# Substitutions in an antibody Fv directed at a plasmid stabilization protein

The binder, an antibody Fv, covered a mixed surface on a plasmid stabilization protein from Verrucomicrobiota. Its heavy chain lay over a largely hydrophobic helical patch and a loop bearing a glutamate, while its light chain covered strand and loop residues where arginines mingled with nonpolar side chains. All structures and binding effects described here were computed, not measured.

Target sequence: MKPYVFHREADEEFLEALRYYARISPELGGRFYDEMEKLLGDVRKAPLRYRVIRQPVRRHLSEIFPYALFYVDRPEDVWVLAVAHFRRKPLYWTHRLG

Starting design: VH: QVQLQQSGAELVKPGASVKLSCKASGYDITDYMMYWVKQRPGQGLEWIGEIMPLVGLTNFNEKFKSKATLTVDKSSSTAYMQLSSLTSEDSAVYYCTRFTKRDYWGQGTLVTVSA VL: DIQMTQSPASLSVSVGETVTITCRASENIDDLLAWYQQKQGKSPQLLVYAADDLKDGVPSRFSGSGSGTQYSLKINSLQSEDFGSYYCQHFFELPYTFGGGTKLEIK

The two are predicted to dock like this:
């Protein structure tokens, strides 16, 4: 499976969301973790499958939680730019591209 | 086979309450959000609210916040919506639906509020 | 609340024609829009998820497009089973409002 790298702010977003759901219940936190791992796996298996939102950034949506992975398919890896709640301002992560 | 089986039609008087059911089969009800949708005869669709069945967390359209109560009995795999203080404006078909790309809808429950 | 303005409200067309239905959101919904078909006397059914992702099993004559505030559902070479009502719905933020619907009728 293709390697992956999380942007620091994406890693922080993932942990923040995980803590939010885990405080509601440990089981819900576990469901969220498993869903995010599934999305990441999907992207690593087929990096070009999901909709380009703004070149070169693609978005893969969860079917279970109101969250999406934003990522870039790079030659060496999948670069995860954001773990974002649906209601976040569109394109809020664009500064992460450098 | 995934199915959402809703309770039968209701004929009720103004001011009463009614509790509609939506039984999930063919999947674990706690795996997906459940939505409720209203459709008045000959009219469009209105989103009422949602529930996370695993934990009972709910969110509502403000329009329905004082009208509808959403619950789930996980042991029977059944979601419920109670409608209170019924008026003629509440006469409609009510659907439960599983929110995903792999959607499923109940068959709808007709509620008729008549004096 | 985000308002979804759907047009046309109704359309009378013949089998074999191409149809386009539009939805305008009152603000950017980041492609978080679904399209549903509702046949007479039946429950709604998802056609398109997240603006352009066709649900498995939906005929390829259906397609969704758009971004930002403007979205469309296109039906190429209309079939007799395609008559009914069509609705858009956003799922960007609560409440997840629907468009007013488009009734597609046989000419």
């Amino acid at each position: 499976m293709k390697p992956y790298v999380f942007h620091r702010e994406a890693d922080e977003e993932f942990l923040e969301a995980l803590r939010y759901y885990a405080r509601i219940s440990p089981e819900l936190g576990g469901r969220f973790y498993d869903e995010m791992e599934k999305l990441l796996g999907d992207v690593r298996k087929a990096p070009l499958r999901y909709r380009v939102i703004r070149q070169p950034v693609r978005r893969h949506l969860s079917e279970i939680f109101p969250y999406a992975l934003f990522y870039v398919d790079r030659p060496e890896d999948v670069w995860v730019l954001a773990v974002a709640h649906f209601r976040r301002k569109p394109l809020y992560w664009t500064h992460r591209l450098g | 086979q995934v199915q959402l089986q809703q309770s039968g039609a209701e004929l009720v008087k103004p001011g009463a309450s009614v509790k509609l059911s939506c039984k999930a089969s063919g999947y674990d009800i706690t795996d997906y959000m459940m939505y409720w949708v209203k459709q008045r005869p000959g009219q469009g669709l209105e989103w009422i609210g949602e529930i996370m069945p695993l934990v009972g967390l709910t969110n509502f359209n403000e329009k329905f916040k004082s009208k509808a109560t959403l619950t789930v009995d996980k042991s029977s795999s059944t979601a419920y919506m109670q409608l209170s203080s019924l008026t003629s404006e509440d006469s409609a078909v009510y659907y439960c639906t599983r929110f995903t790309k792999r959607d499923y809808w109940g068959q709808g429950t007709l509620v008729t509020v008549s004096a | 609340d985000i308002q979804m303005t759907q047009s046309p409200a109704s359309l009378s067309v013949s089998v074999g024609e191409t149809v386009t239905i539009t939805c305008r959101a009152s603000e950017n919904i980041d492609d978080l829009l679904a399209w549903y078909q509702q046949k007479q006397g039946k429950s709604p059914q998802l056609l398109v998820y997240a603006a352009d992702d066709l649900k498995d099993g939906v005929p390829s004559r259906f397609s969704g497009s758009g971004s930002g505030t403007q979205y469309s559902l296109k039906i190429n070479s209309l079939q007799s089973e395609d008559f009914g009502s069509y609705y858009c719905q956003h799922f960007f933020e609560l409440p997840y409002t629907f468009g007013g619907g488009t009734k597609l009728e046989i000419k």

Binder residues carry the prefix H: (heavy) or L: (light) and are numbered sequentially along each chain; unprefixed residues belong to the target. Each candidate was made from, and compared with, the best design so far.

## 1. H:L57W and H:F99I

Together, H:L57W and H:F99I gave a large predicted loss. H:Leu57 in CDR-H2 had only grazed Ile24, as H:Phe99 in CDR-H3 had grazed Glu63, and the altered Fv could not be placed reliably. Added bulk beside the helix or altered support for CDR-H3 may have been responsible, but the two effects were not separated.

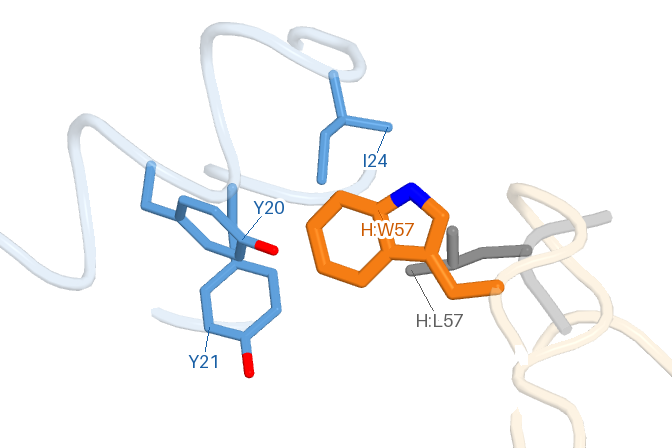
H:L57W near Tyr20, Tyr21 and Ile24, with the old side chain in gray, the new one in orange and target residues in blue. Each close-up shows one of several predicted models, with close polar atoms joined by dashes; the text counts only contacts that most of the models share.

## 2. L:F91L

With L:F91L, the modelled interaction became much weaker. L:Phe91 in CDR-L3 had rested against Phe86, whereas the leucine variant had no dependable binding geometry. Leucine remained hydrophobic but probably could not replace the broad face of an aromatic ring.

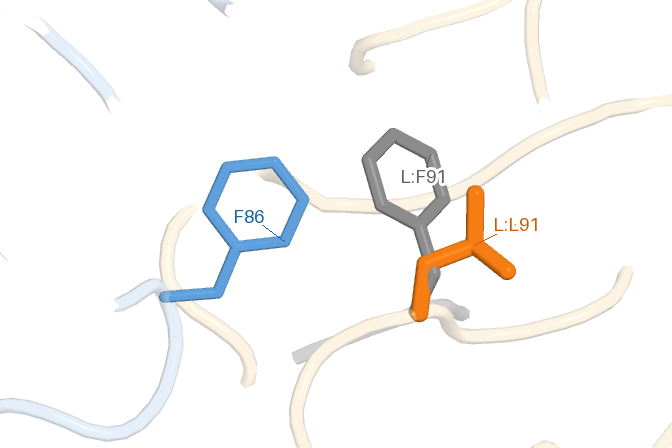
L:F91L beside Phe86.

## 3. H:V55I

H:V55I was predicted to diminish binding sharply. H:Val55 in CDR-H2 had fitted against the helical residues Ile24 and Leu28, and no trustworthy complex emerged with isoleucine. Sensitivity to a single added carbon suggested a tight fit.

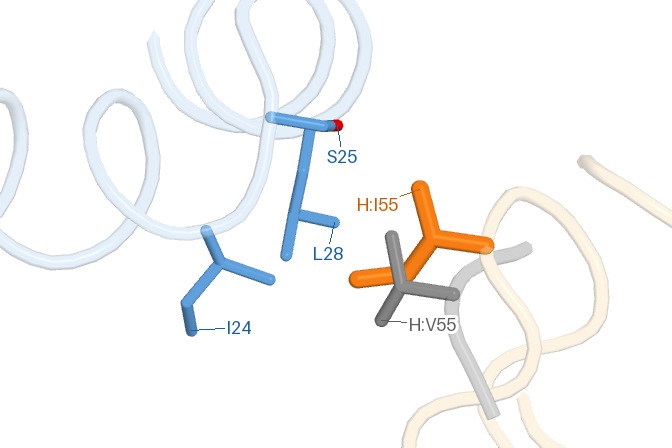
H:V55I with Ile24, Ser25 and Leu28.

## 4. L:D30N

L:D30N produced a predicted gain and was carried forward. In CDR-L1, asparagine kept the aspartate's backbone hydrogen bond with Arg59 and its packing against Pro90, but gave up the salt bridge to Arg59. Elsewhere, H:Tyr32 lost contact with Ile64. These losses did not explain the improvement, although a neutral amide may have been less costly to bury than a carboxylate.

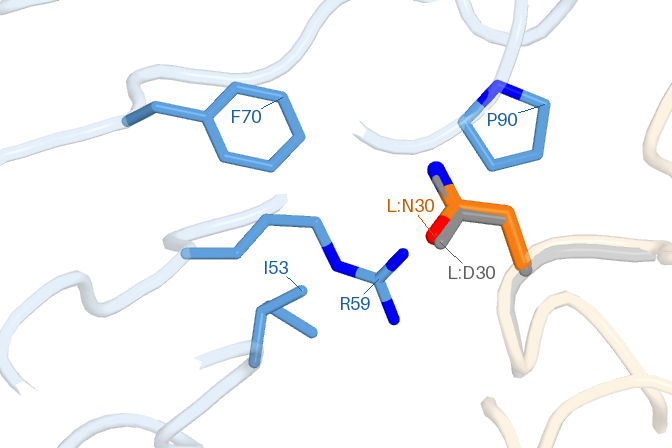
L:D30N among Ile53, Arg59, Phe70 and Pro90.

## 5. L:N30K

The predicted effect of L:N30K was strongly negative. Asparagine had engaged Arg59 and Pro90, but with lysine the placement of the Fv became uncertain. A long, positive side chain plausibly suited the neighborhood of Arg59 less well than the compact aspartate or asparagine.

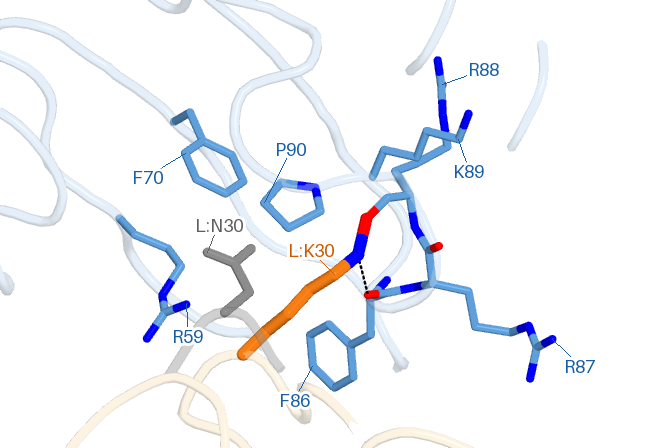
L:N30K near Arg59, Phe70 and the stretch from Phe86 to Pro90.

## 6. H:K101Y

A large predicted loss followed H:K101Y. Both side chains lay against Glu63 from CDR-H3, so the contacts offered no direct explanation. Lysine may have supplied useful positive charge near the glutamate even without a salt bridge.

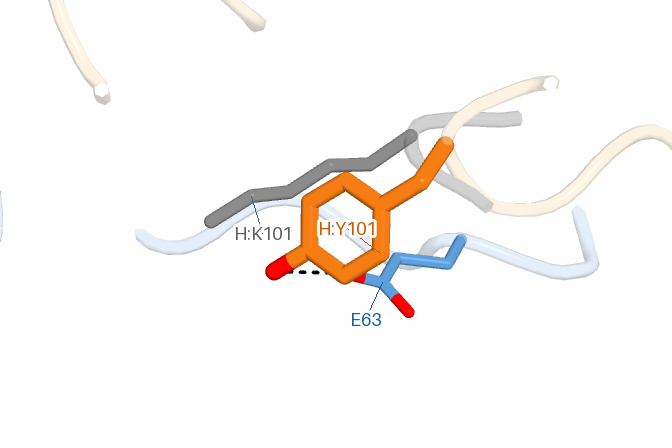
H:K101Y beside Glu63.

## 7. L:E93D

L:E93D was predicted to boost binding and joined L:D30N in the best design so far. L:Glu93 in CDR-L3 had only brushed Arg87, whereas aspartate settled against it. The shorter side chain presumably held the same negative charge in a better position beside the arginine.

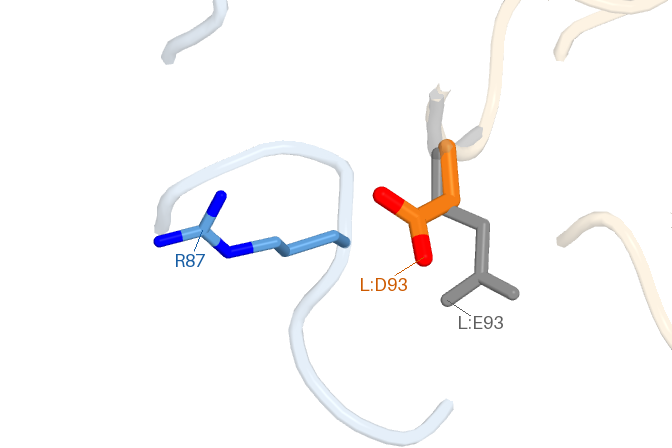
L:E93D next to Arg87.

## 8. L:Y49A and L:F91N

Combining L:Y49A with L:F91N made the modelled interaction far weaker. Framework residue L:Tyr49 had lightly touched Leu61 and Ser62, while alanine made no lasting contact. L:Asn91 kept only a trace of the phenylalanine's packing against Phe86. The backbone of L:Ala50 gained a hydrogen bond to Arg51, but H:Met52 parted from Leu28 and L:Phe92 from Pro90. The result fitted the need for a ring inferred from candidate 2, although either substitution could have contributed.

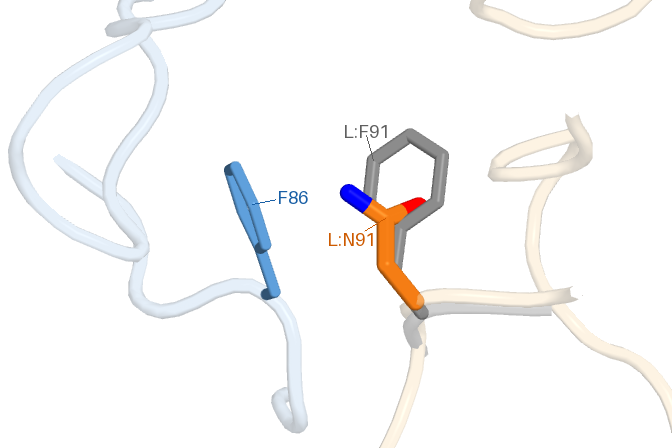
L:F91N beside Phe86.

## 9. H:M52Y

H:M52Y had a negative predicted effect. Methionine at this CDR-H2 position had leaned on Leu28; tyrosine met Phe65 instead, and L:Tyr49 gained packing against Leu61. The flexible methionine probably followed the helical surface better than a rigid ring could.

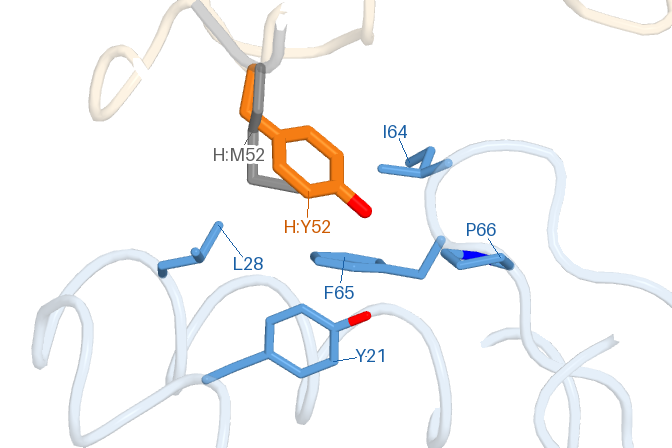
H:M52Y among Tyr21, Leu28, Ile64, Phe65 and Pro66.

## 10. H:Y32M and L:A51Y

The pair H:Y32M and L:A51Y was predicted to diminish binding. H:Tyr32 in CDR-H1, whose contact varied between models, here lay against Ile64, as did methionine. In CDR-L2, L:Ala51 had scarcely reached Arg51, while tyrosine packed against it and formed a hydrogen bond. However, Arg51 lost its packing with L:Asp31 and its hydrogen bond to the backbone of L:Gly66. The new ring may have disturbed that arrangement, though a cost from the methionine could not be excluded.

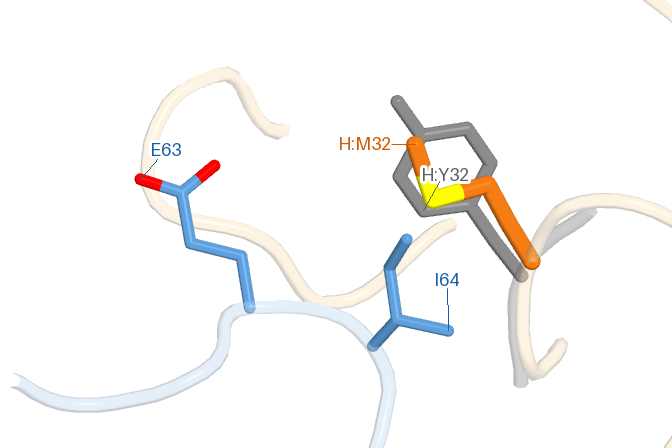
H:Y32M with Glu63 and Ile64.

## 11. H:Y32L and L:D52E

H:Y32L with L:D52E brought a large predicted loss. Leucine preserved the tyrosine's contact with Ile64, and glutamate in CDR-L2 preserved the aspartate's packing and salt bridge with Arg51. The contacts therefore left the result unexplained. A longer acid might have strained the salt bridge, or leucine might have supported CDR-H1 less well.

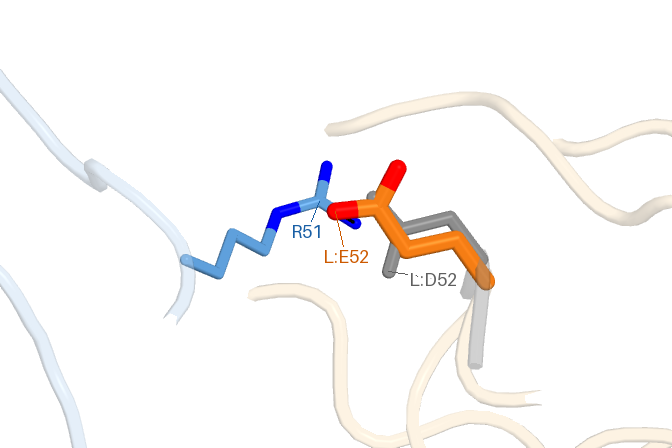
L:D52E beside Arg51.

## 12. H:V55I

When H:V55I was introduced into the design carrying L:D30N and L:E93D, the modelled interaction again became much weaker. Valine's packing against Ile24 and Leu28 gave way to glancing contacts with Ile24, Ser25 and Leu28. L:Phe92 also lost Pro90, while the L:Ala50 backbone gained a hydrogen bond to Arg51. These changes in the other chain suggested that the larger side chain had shifted the whole Fv.

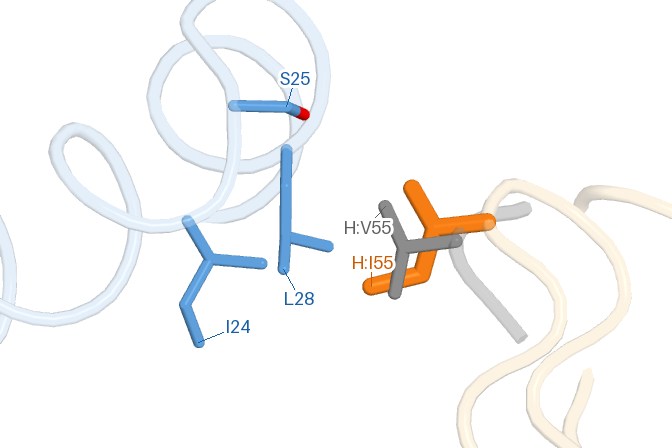
H:V55I near Ile24, Ser25 and Leu28.

## 13. L:A51V and L:F92Y

The predicted effect of L:A51V together with L:F92Y was positive, and both were retained. Valine packed against Arg51, which alanine had only skimmed, and the contacts lost in candidate 10 survived. In CDR-L3, tyrosine kept the phenylalanine's packing against Phe86, Arg87 and Pro90 while adding hydrogen bonds to the backbone of Arg87 and Arg88. L:Asp31 gained contact with Ile53 and a backbone hydrogen bond with Arg59, and L:Leu32 also met Arg59. Both the modest added bulk and the new hydroxyl plausibly helped, but neither was tested alone.

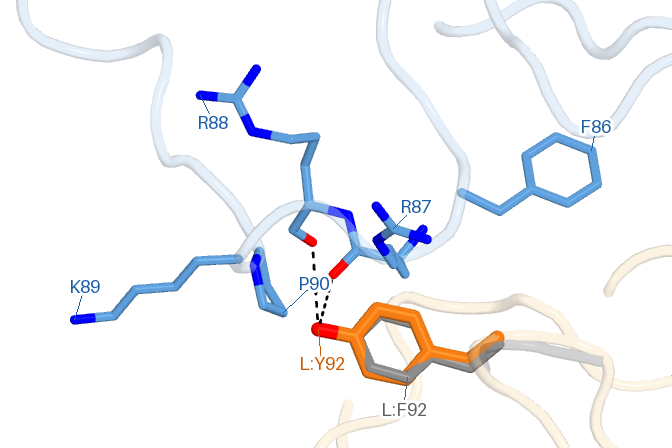
L:F92Y alongside the stretch from Phe86 to Pro90.

## 14. H:R102N

H:R102N left predicted binding essentially unchanged and was not adopted. H:Arg102 in CDR-H3 had formed a salt bridge with Glu63, which asparagine hardly reached. H:Lys101 exchanged its packing against Glu63 for a backbone hydrogen bond, and H:Tyr32 regained Ile64. Either these adjustments compensated, or the salt bridge had contributed little.

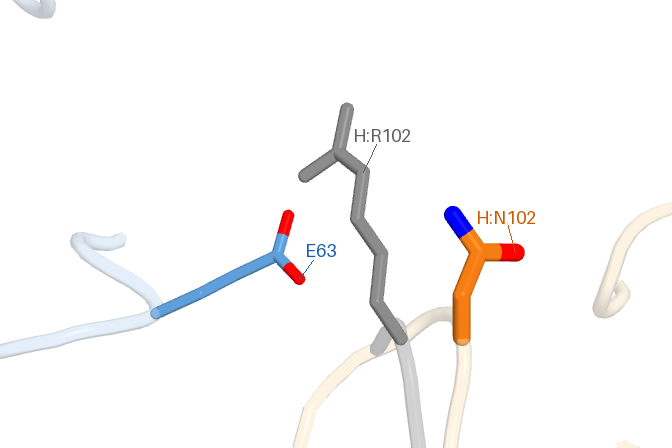
H:R102N next to Glu63.

## 15. H:R102W and L:D52G

H:R102W and L:D52G together weakened the modelled interaction, and neither was kept. The salt bridges from H:Arg102 to Glu63 and from L:Asp52 to Arg51 both dwindled to marginal contacts. Because candidate 14 had tolerated losing the former, removal of the aspartate was a plausible cause, but the bulky tryptophan could also have been costly.

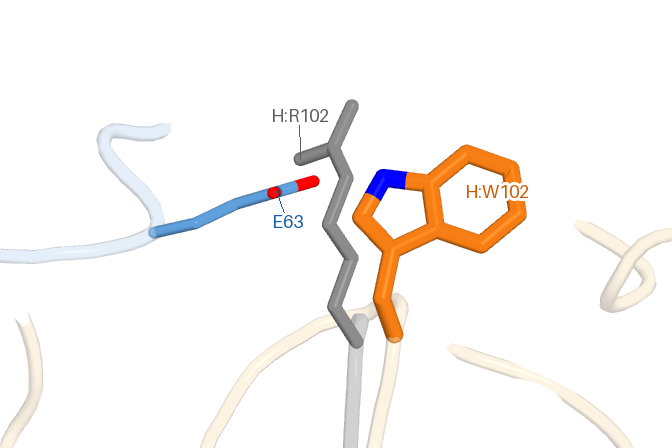
H:R102W beside Glu63.

## The final design and what the target favored

Candidate 13 was the best design overall, carrying L:D30N, L:A51V, L:F92Y and L:E93D with an unchanged heavy chain. It showed a large predicted gain over the start, and its interface was modelled with confidence.

Final design: VH: QVQLQQSGAELVKPGASVKLSCKASGYDITDYMMYWVKQRPGQGLEWIGEIMPLVGLTNFNEKFKSKATLTVDKSSSTAYMQLSSLTSEDSAVYYCTRFTKRDYWGQGTLVTVSA VL: DIQMTQSPASLSVSVGETVTITCRASENINDLLAWYQQKQGKSPQLLVYAVDDLKDGVPSRFSGSGSGTQYSLKINSLQSEDFGSYYCQHFYDLPYTFGGGTKLEIK

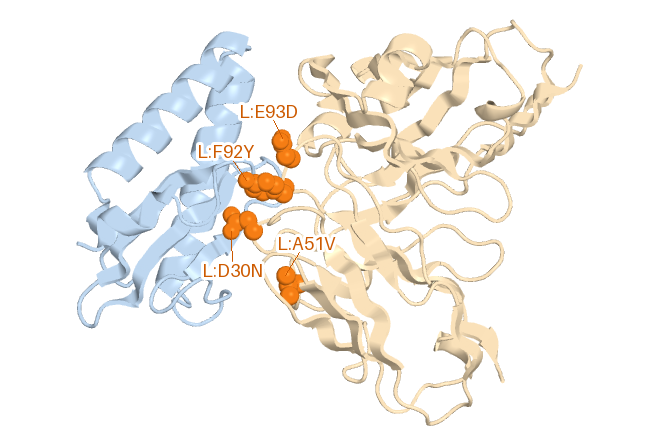
The whole final complex, with the target in pale blue, the binder in pale orange and side chains that differ from the start as orange spheres.

On the helical patch around Ile24 and Leu28, the predictions favored closely fitting nonpolar side chains: flexible H:Met52 and small H:Val55. H:Leu54 shared this patch, and H:Thr30 and H:Asp31 made polar contacts with Arg31, although these residues were never varied. Beside Glu63, H:Lys101 was preferred to tyrosine, whereas the salt bridge from H:Arg102 appeared dispensable.

Along the loop from Phe86 to Pro90, the predictions favored aromatic L:Phe91, the ring and hydrogen-bonding hydroxyl of L:Tyr92, and the short acid L:Asp93. Compact, neutral L:Asn30 fared best beside Arg59. Arg51 was held by the acids L:Asp31 and L:Asp52, the L:Gly66 backbone and the small hydrophobic L:Val51, though the evidence for L:Val51, L:Asp52 and L:Tyr92 came only from paired substitutions. The predictions argued against adding bulk at the helical patch, removing the ring of L:Phe91 or placing lysine next to Arg59.